Our target was DNA-3-methyladenine glycosylase II, an enzyme that removes alkylated bases from DNA, modelled with this sequence: MKPAPTFAGHRRTVRPGSVISFWLPYQPPLHWPSLLGFLAARAITGVETVAAGVYTRSFDLAQGQGIVQVSQARGSRLKVTVVGASARALPGLLARVRRVFDLDAELHKIQAQLSRDPLMAQLINLRPGLRVPRGWDAFEQAMRTVLGQQISVAGAITLAGRLVAGYGQRLPAHVQQWPGLTHVFPRAEAIVDVDLSGLGMPRSRALTLSTLARALLEDPQLLRPERNLEAWVQRLCRLRGIGPWSAHYLALRQMGAADALPLGDVALIKALRLLEGADAQLAQRAQAWSPWRAYAAQHLWASLS

The starting design was a 67-residue minibinder: MTSKELAEELARKFREVGFKVRLEQNDKYYYVILDLINFGPEVKKEDLGDIIVIKDGNLLKFILAKD

Modelled complex:
Amino acid sequence: MKPAPTFAGHRRTVRPGSVISFWLPYQPPLHWPSLLGFLAARAITGVETVAAGVYTRSFDLAQGQGIVQVSQARGSRLKVTVVGASARALPGLLARVRRVFDLDAELHKIQAQLSRDPLMAQLINLRPGLRVPRGWDAFEQAMRTVLGQQISVAGAITLAGRLVAGYGQRLPAHVQQWPGLTHVFPRAEAIVDVDLSGLGMPRSRALTLSTLARALLEDPQLLRPERNLEAWVQRLCRLRGIGPWSAHYLALRQMGAADALPLGDVALIKALRLLEGADAQLAQRAQAWSPWRAYAAQHLWASLS
Amino acid sequence: MTSKELAEELARKFREVGFKVRLEQNDKYYYVILDLINFGPEVKKEDLGDIIVIKDGNLLKFILAKD
């Protein structure tokens, strides 16, 4: 198709770095410092920055590559600025921001139900409006989850930065005006056949990354939402190197399952024991938090900050 | 994908985000019109690829030439 439309006497121009902003409302409360802090601690060099209260990241869509910025605005709204997108990409990008920042959560209901548990009531009182950040992109989140197996958050992000530097496409010149934003996250095609152990990880983890990349190429709907959390987790655990922790973490972050909680998570176990004593057992304790275990998990993680 | 199908898809997708959207047309153009009253007017006039975007008061108009 070769459209070159003229609109109502206006000369059509393609401007590098086109910028459009929207405000996305949410039902308060929203604990912005915790959302921003979570994203800042996990910002991948070249792909994301957090500065002056603004989260900025690159995106890579079929409709083109660009940058999105998100900050909190007055009146229970997020300001979302998009650079370099076609108009066709805008509603999908805005929907993705709503999902990533958990803006559609029925947080009053969730907090009221969780507060029946005295521990959760205490944690919610400390951080009212805490939300569960979701992954930006299914492939990216899957890679981040595997990279984070058995290492620190900082270590996982260092590896992700190497992956981006080695295999991410550079942003187009018309969006390169943002300091620290240089690349998009690598596509599955760029890494599926590469031995990633050279980036500083064990061969088994590199193999898991390749296996997951191949699975997603063969089935782009691999991480689709499903009603049955346990069936979803069992399906993912069939993949080499994906155990219950990774599957539940992906369910929490990417599928968006409000009741997902990775029971083997060392930080969750540590948080619970610091709060309720050395004998506390996460598996039994978490039963009280259903069907909002993802929000309980996020509160426990936040308590270690 | 036809220009009509694209306009209808944009309207549906913006509604899913939470915008109040009207879909209008004349003999040359489809207009996807967002009511910014609940989302604010912080939009510059931009040419976003094949689609021209203009702000008219509180309305944001996405303008697609007909196939």

The site had two main parts. A target helix offered Ala87, Arg88, Leu90, Pro91, Leu94 and Ala95, a largely nonpolar surface met mostly by the binder's first helix. Nearby, the target strand through Ser21, Phe22 and Trp23 made backbone hydrogen bonds with the binder's third strand and the loop before it. Further contacts reached toward the target's N-terminus, around Phe7.

Every structure and outcome here reflects how a prediction model saw the interface, and nothing was measured at the bench. Each step was made on the best design so far, which we'll call the baseline.

The first step was Phe14→Ile, in the binder's first helix, where the aromatic ring rested against the target's Leu90 and Pro91. The variant was far less likely to bind, by the model, and was set aside. It could not be placed reliably on the target, so there were no new contacts to inspect. Isoleucine is also hydrophobic, but it is shorter and branched, and probably could not fill the space the ring had occupied.

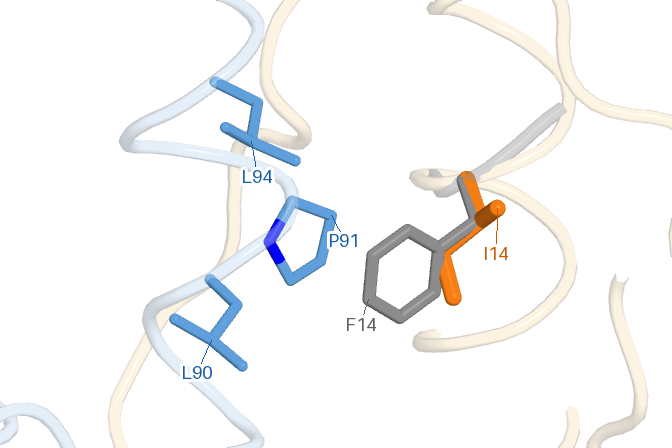
Phe14→Ile, with the variant laid onto the earlier pose, showing the old side chain in gray, the new one in orange, and target Leu90, Pro91 and Leu94 in blue. The close-ups each come from a single predicted structure, whose polar contacts are dashed; the text counts only contacts that most of the models share.

Next came Leu10→Ile + Leu60→Arg. On the binder's helix, Leu10 touched target Pro91, while Leu60, on its fifth strand, lay against target Phe22. This pair was expected to reduce affinity sharply, and the baseline stood. Again no dependable arrangement emerged. Burying a charge in a nonpolar contact is costly, and isoleucine branches closer to the backbone than leucine, so either edit could have been responsible.

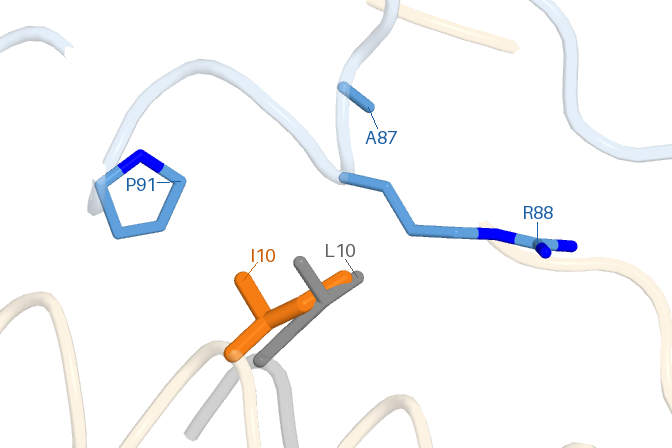
Leu10→Ile beside target Ala87, Arg88 and Pro91.

The third step, Phe39→Tyr, took us to the binder's loop. Phe39 contacted target Trp23, Leu24 and Pro25 and shared a backbone hydrogen bond with Trp23. Predicted binding was about the same, so phenylalanine stayed. Of those interactions, tyrosine kept only the packing against Trp23, while binder Ile52 picked up target Pro5. The loop apparently had some freedom in how it seated an aromatic ring.

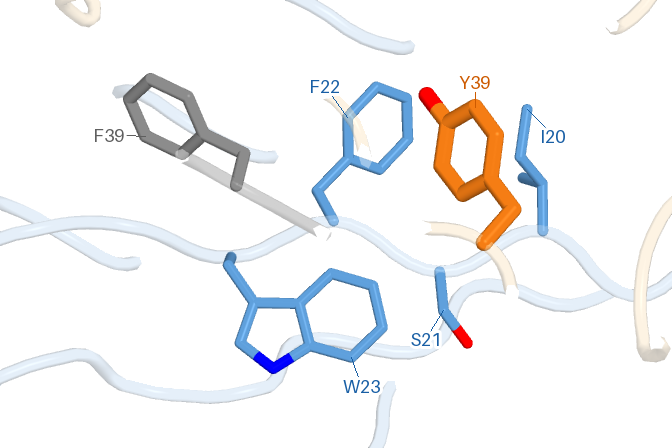
Phe39→Tyr, with the old binder laid onto the new pose, near target Ile20, Ser21, Phe22 and Trp23.

Then we had Lys44→Arg + Ile51→Val. Lys44, in the binder's third strand, only grazed target Val19, and the loop residue Ile51 sat against target Ala87. The variant was level by the score and was not kept. Arg44 found no lasting partner, and Val51 still reached Ala87. Elsewhere, binder Met1 and Glu9 engaged target Arg88, binder Phe14 met target Phe22, and binder Ile63 left target Phe7. Both edits preserved side-chain character, which may be why this reshuffling mattered so little.

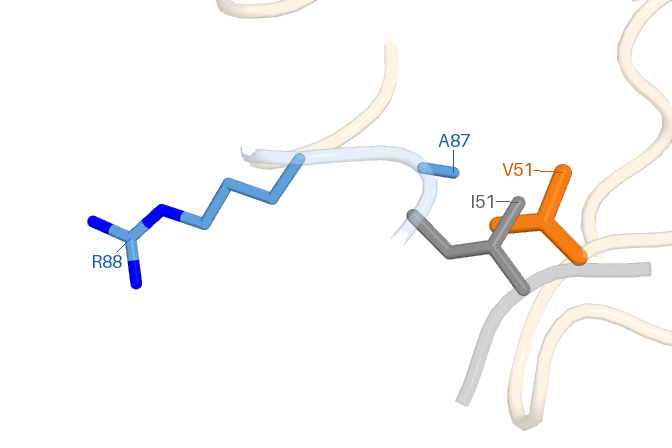
Ile51→Val next to target Ala87 and Arg88.

Step five combined Leu10→Lys + Phe19→Asn. Leu10 covered target Pro91, and Phe19, in the loop after the binder's helix, spanned target Phe22 and Leu94. The result was a far poorer predicted binder, leaving the starting design in place. The model could not settle on a complex. Two hydrophobic contacts had been handed to polar side chains, which likely undermined the nonpolar patch, though we can't divide the blame between them.

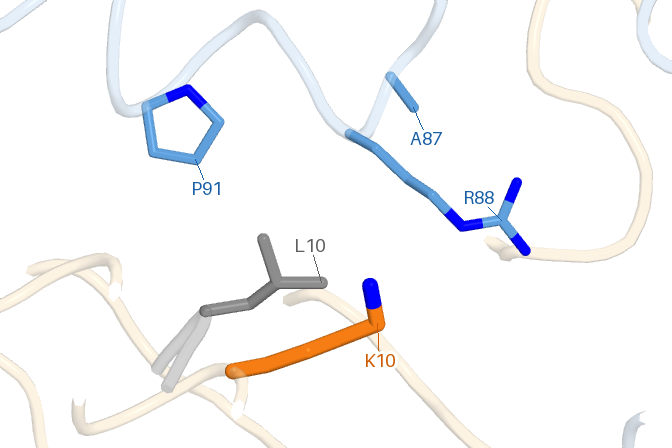
Leu10→Lys with target Ala87, Arg88 and Pro91.

The sixth step was Leu6→Ile + Ile52→Thr. Leu6, early in the binder's helix, leaned on target Arg88, and Ile52, in its fourth strand, touched target Phe7. This variant was superior by the score, and both edits entered the baseline. Ile6 still met Arg88, whereas Thr52 had no consistent contact. Binder Glu9 gained a salt bridge to Arg88, and the backbone of binder Asn38 bonded to target Arg77. Meanwhile, binder Tyr29 and Ile63 stopped packing against Phe7, and binder Phe39 left target Leu24. Trading the Phe7 contacts for polar ones may have helped, but neither edit was tested alone.

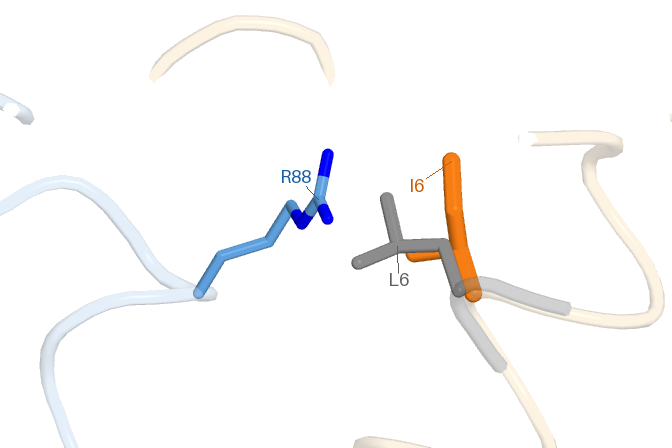
Leu6→Ile alongside target Arg88.

From there came Phe14→Tyr. In this baseline, the binder's ring touched target Phe22, Leu90 and Pro91. The edit was expected to reduce affinity and was dropped. Tyrosine held on to Phe22 and Pro91 but lost Leu90, and the binder shifted on the target. Its hydroxyl was probably unwelcome in these nonpolar surroundings. Taken with the isoleucine result, this suggested that the position needed both the shape and the hydrophobicity of phenylalanine.

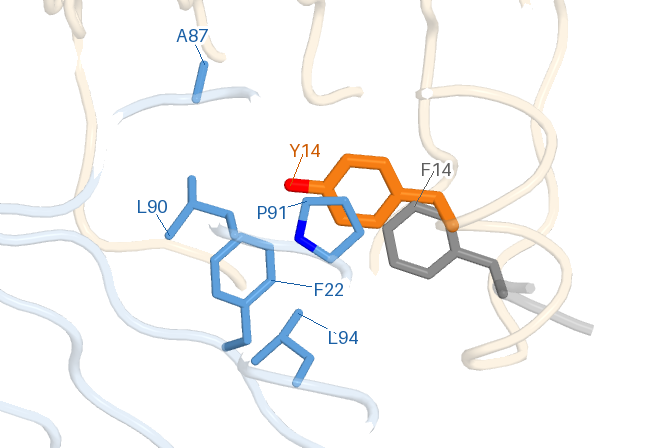
Phe14→Tyr among target Phe22, Ala87, Leu90, Pro91 and Leu94.

Step eight was Gly40→Leu, at a binder loop position that just brushed target Trp23. By the model, this design was less likely to bind, so glycine remained. Leucine did pack against Trp23, and the binder's placement changed. Notice that an added contact did not make a better design. Glycine permits tight approaches and unusual backbone angles, and the loop may have needed one or both.

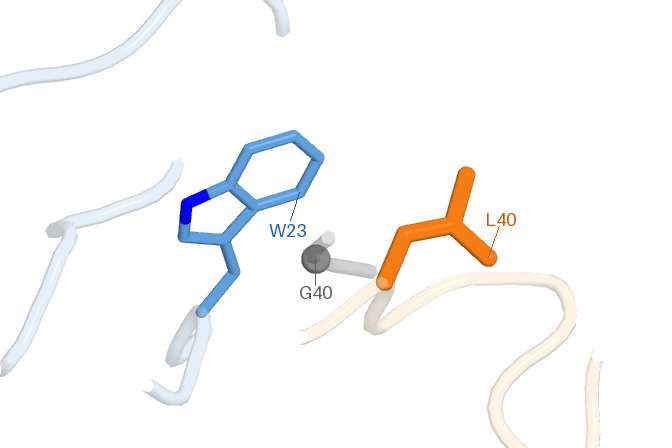
Gly40→Leu beside target Trp23.

The ninth step paired Glu9→Ala + Pro41→Gln. Glu9 made the salt bridge from the binder's helix to target Arg88, and Pro41, in its third strand, lightly touched target Ser21. The pair was inferior by the score and went no further. Ala9 had no stable contact, and Gln41 only skimmed target Ile20, Ser21 and Trp23. Binder Asp50 took up a salt bridge with Arg88, but binder Asn38 lost its bond to target Arg77, and binder Leu48 left target Ser86. Losing the Glu9 bridge was a plausible cause, though the glutamine could also have contributed.

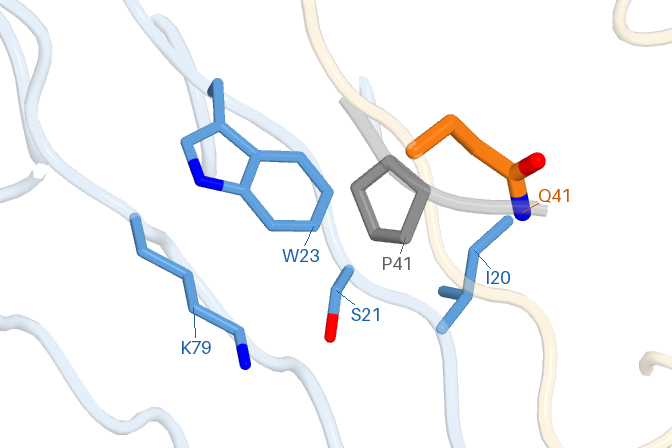
Pro41→Gln near target Ile20, Ser21, Trp23 and Lys79.

Next was Glu46→Gln, in a binder loop, where the glutamate hydrogen-bonded to target Ser18. This made a better predicted binder, which became the baseline. The glutamine bonded to the backbone of target Val19 instead. An amide can donate a hydrogen bond as well as accept one, and it sheds water more easily than a carboxylate, so it may have suited the strand's edge better.

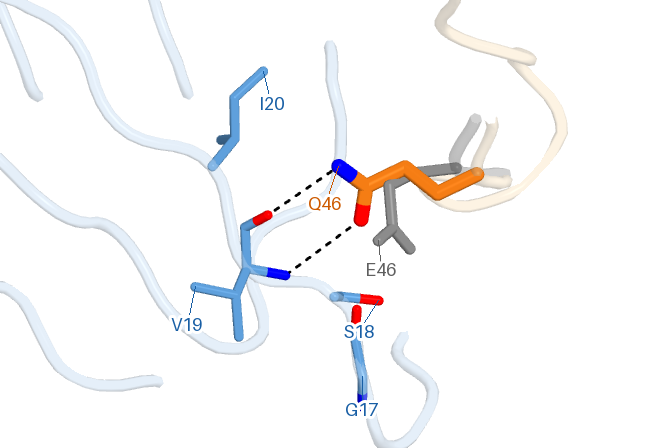
Glu46→Gln with target Gly17, Ser18, Val19 and Ile20.

Step eleven was Pro41→Ala, with the binder's proline by now resting against target Ser21. The edit was expected to enhance affinity greatly, and it was carried forward. The binder moved, and Ala41 settled against target Phe22. Binder Gly40 paired its backbone with that of target Trp23, while binder Phe39 regained target Leu24 and made a backbone hydrogen bond to target Arg77. Binder Gln46 gave up its bond to Val19.

Proline restricts the backbone and lacks an amide hydrogen, so replacing it probably let the two strands align better. Glutamine had removed the proline too, without benefit, but it is bulkier and had arrived together with the loss of Glu9.

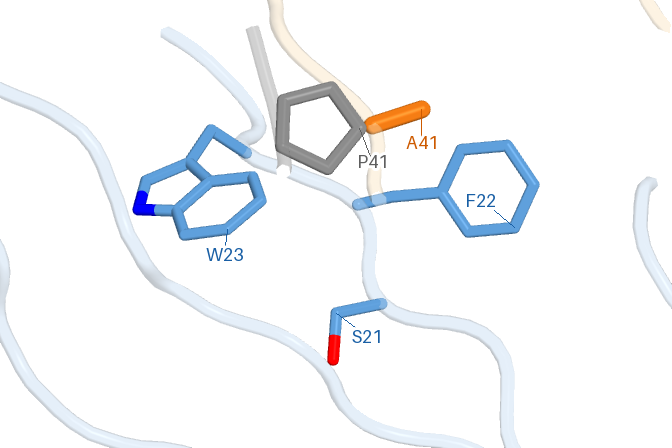
Pro41→Ala alongside target Ser21, Phe22 and Trp23.

The twelfth step, Asp56→Glu, changed a residue in the binder's fourth strand that had no regular contact with the target. The variant was about as likely to bind, by the model, and the baseline held. Glutamate found no partner either. A close approach between two positive charges, binder Lys44 and target Lys79, disappeared without evident benefit. Keeping the same charge away from the interface presumably changed little.

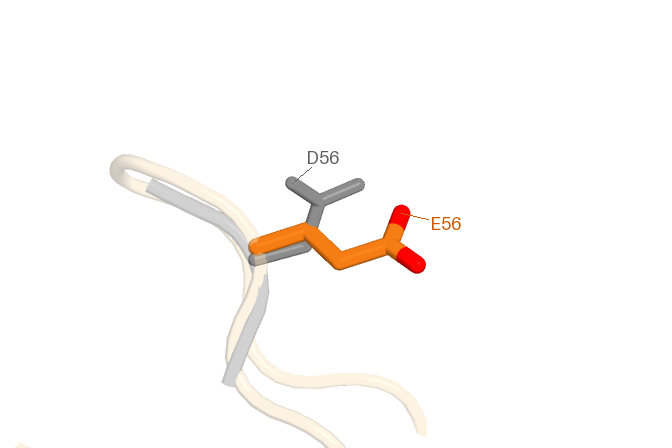
Asp56→Glu, with no target residue close enough to be drawn.

Then Thr52→Ile restored the starting residue in that same strand, where threonine had no persistent target contact. Predicted affinity was essentially unchanged, and threonine stayed. The isoleucine did not recover its old contact with target Phe7. That hinted that Ile6 had mattered more in step six, although the binder had moved since, so the comparison was indirect.

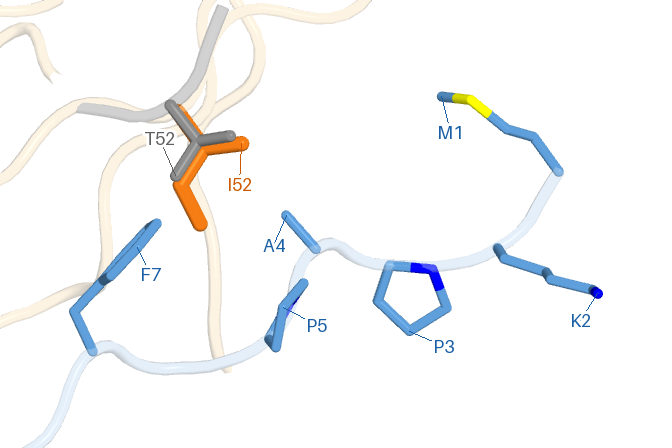
Thr52→Ile with the target's N-terminal residues, including Pro3, Ala4, Pro5 and Phe7.

Step fourteen was Leu10→Tyr + Phe39→Met. Binder Leu10 still lay on target Pro91, and binder Phe39 covered target Leu24 and Pro25 while its backbone bonded to target Arg77. The variant was far inferior by the score and was discarded. Tyr10 touched target Ala87, Arg88 and Pro91 and hydrogen-bonded to the Ala87 backbone. Met39 kept Pro25 and Arg77 but lost Leu24. Along the binder's helix, Ile6 and Glu9 lost Arg88 and Val17 lost Pro91, although binder Val43 gained target Ile20 and binder Asp50 paired with Arg88. The large tyrosine may have displaced its neighbours, and methionine may have covered less surface than the ring, but the two effects could not be separated.

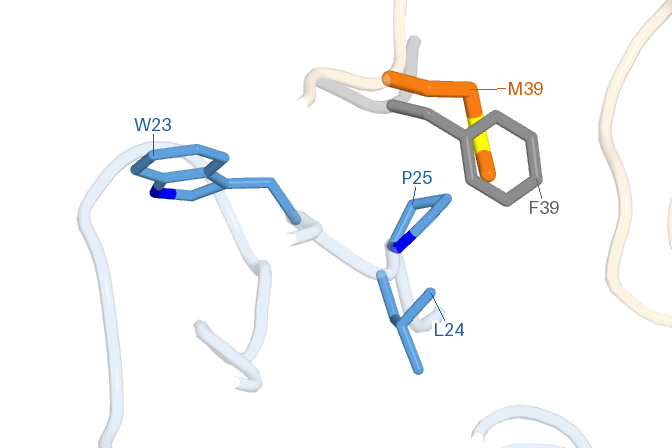
Phe39→Met beside target Trp23, Leu24 and Pro25.

The best design overall carried Leu6→Ile + Pro41→Ala + Glu46→Gln + Ile52→Thr. It was a far better predicted binder than the start, and the model was confident in its interface.

Here is its sequence: MTSKEIAEELARKFREVGFKVRLEQNDKYYYVILDLINFGAEVKKQDLGDITVIKDGNLLKFILAKD

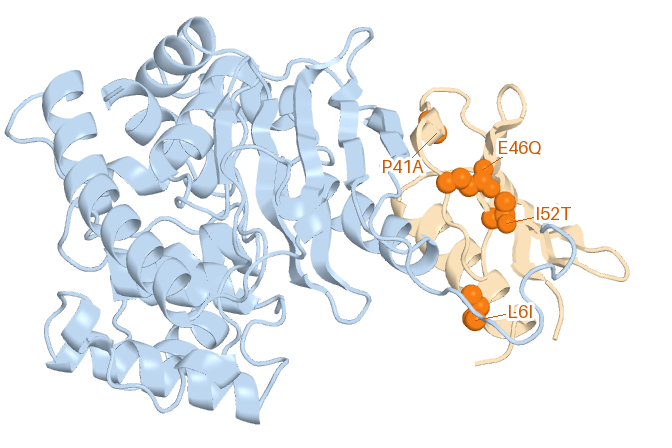
The whole final complex, with the target in pale blue, the binder in pale orange, and the side chains that differ from the start as orange spheres.

So what did this target want? First, the predictions favored a closely fitted hydrophobic face. Binder Leu10, Phe14, Val17, Phe19, Leu60 and Phe62 covered target Phe22 and the helix around Pro91, with binder Ile6 and the acidic Glu9 meeting Arg88 at the rim. The evidence was clearest for phenylalanine at 14, since positions 10, 19 and 60 were only changed in paired edits.

Second, they favored a binder strand able to pair backbones with target Val19, Ser21 and Trp23. That meant an aromatic ring at binder position 39, glycine at 40 and a small alanine at 41, with neutral glutamine preferred at 46 when it was tested. Binder positions 44, 51, 52 and 56 tolerated the substitutions tried, and contact with target Phe7 appeared dispensable.

The things to avoid, by these predictions, were charged or polar groups in the hydrophobic face, extra bulk at 40 and perhaps at 10, and proline at 41 in the pairing strand.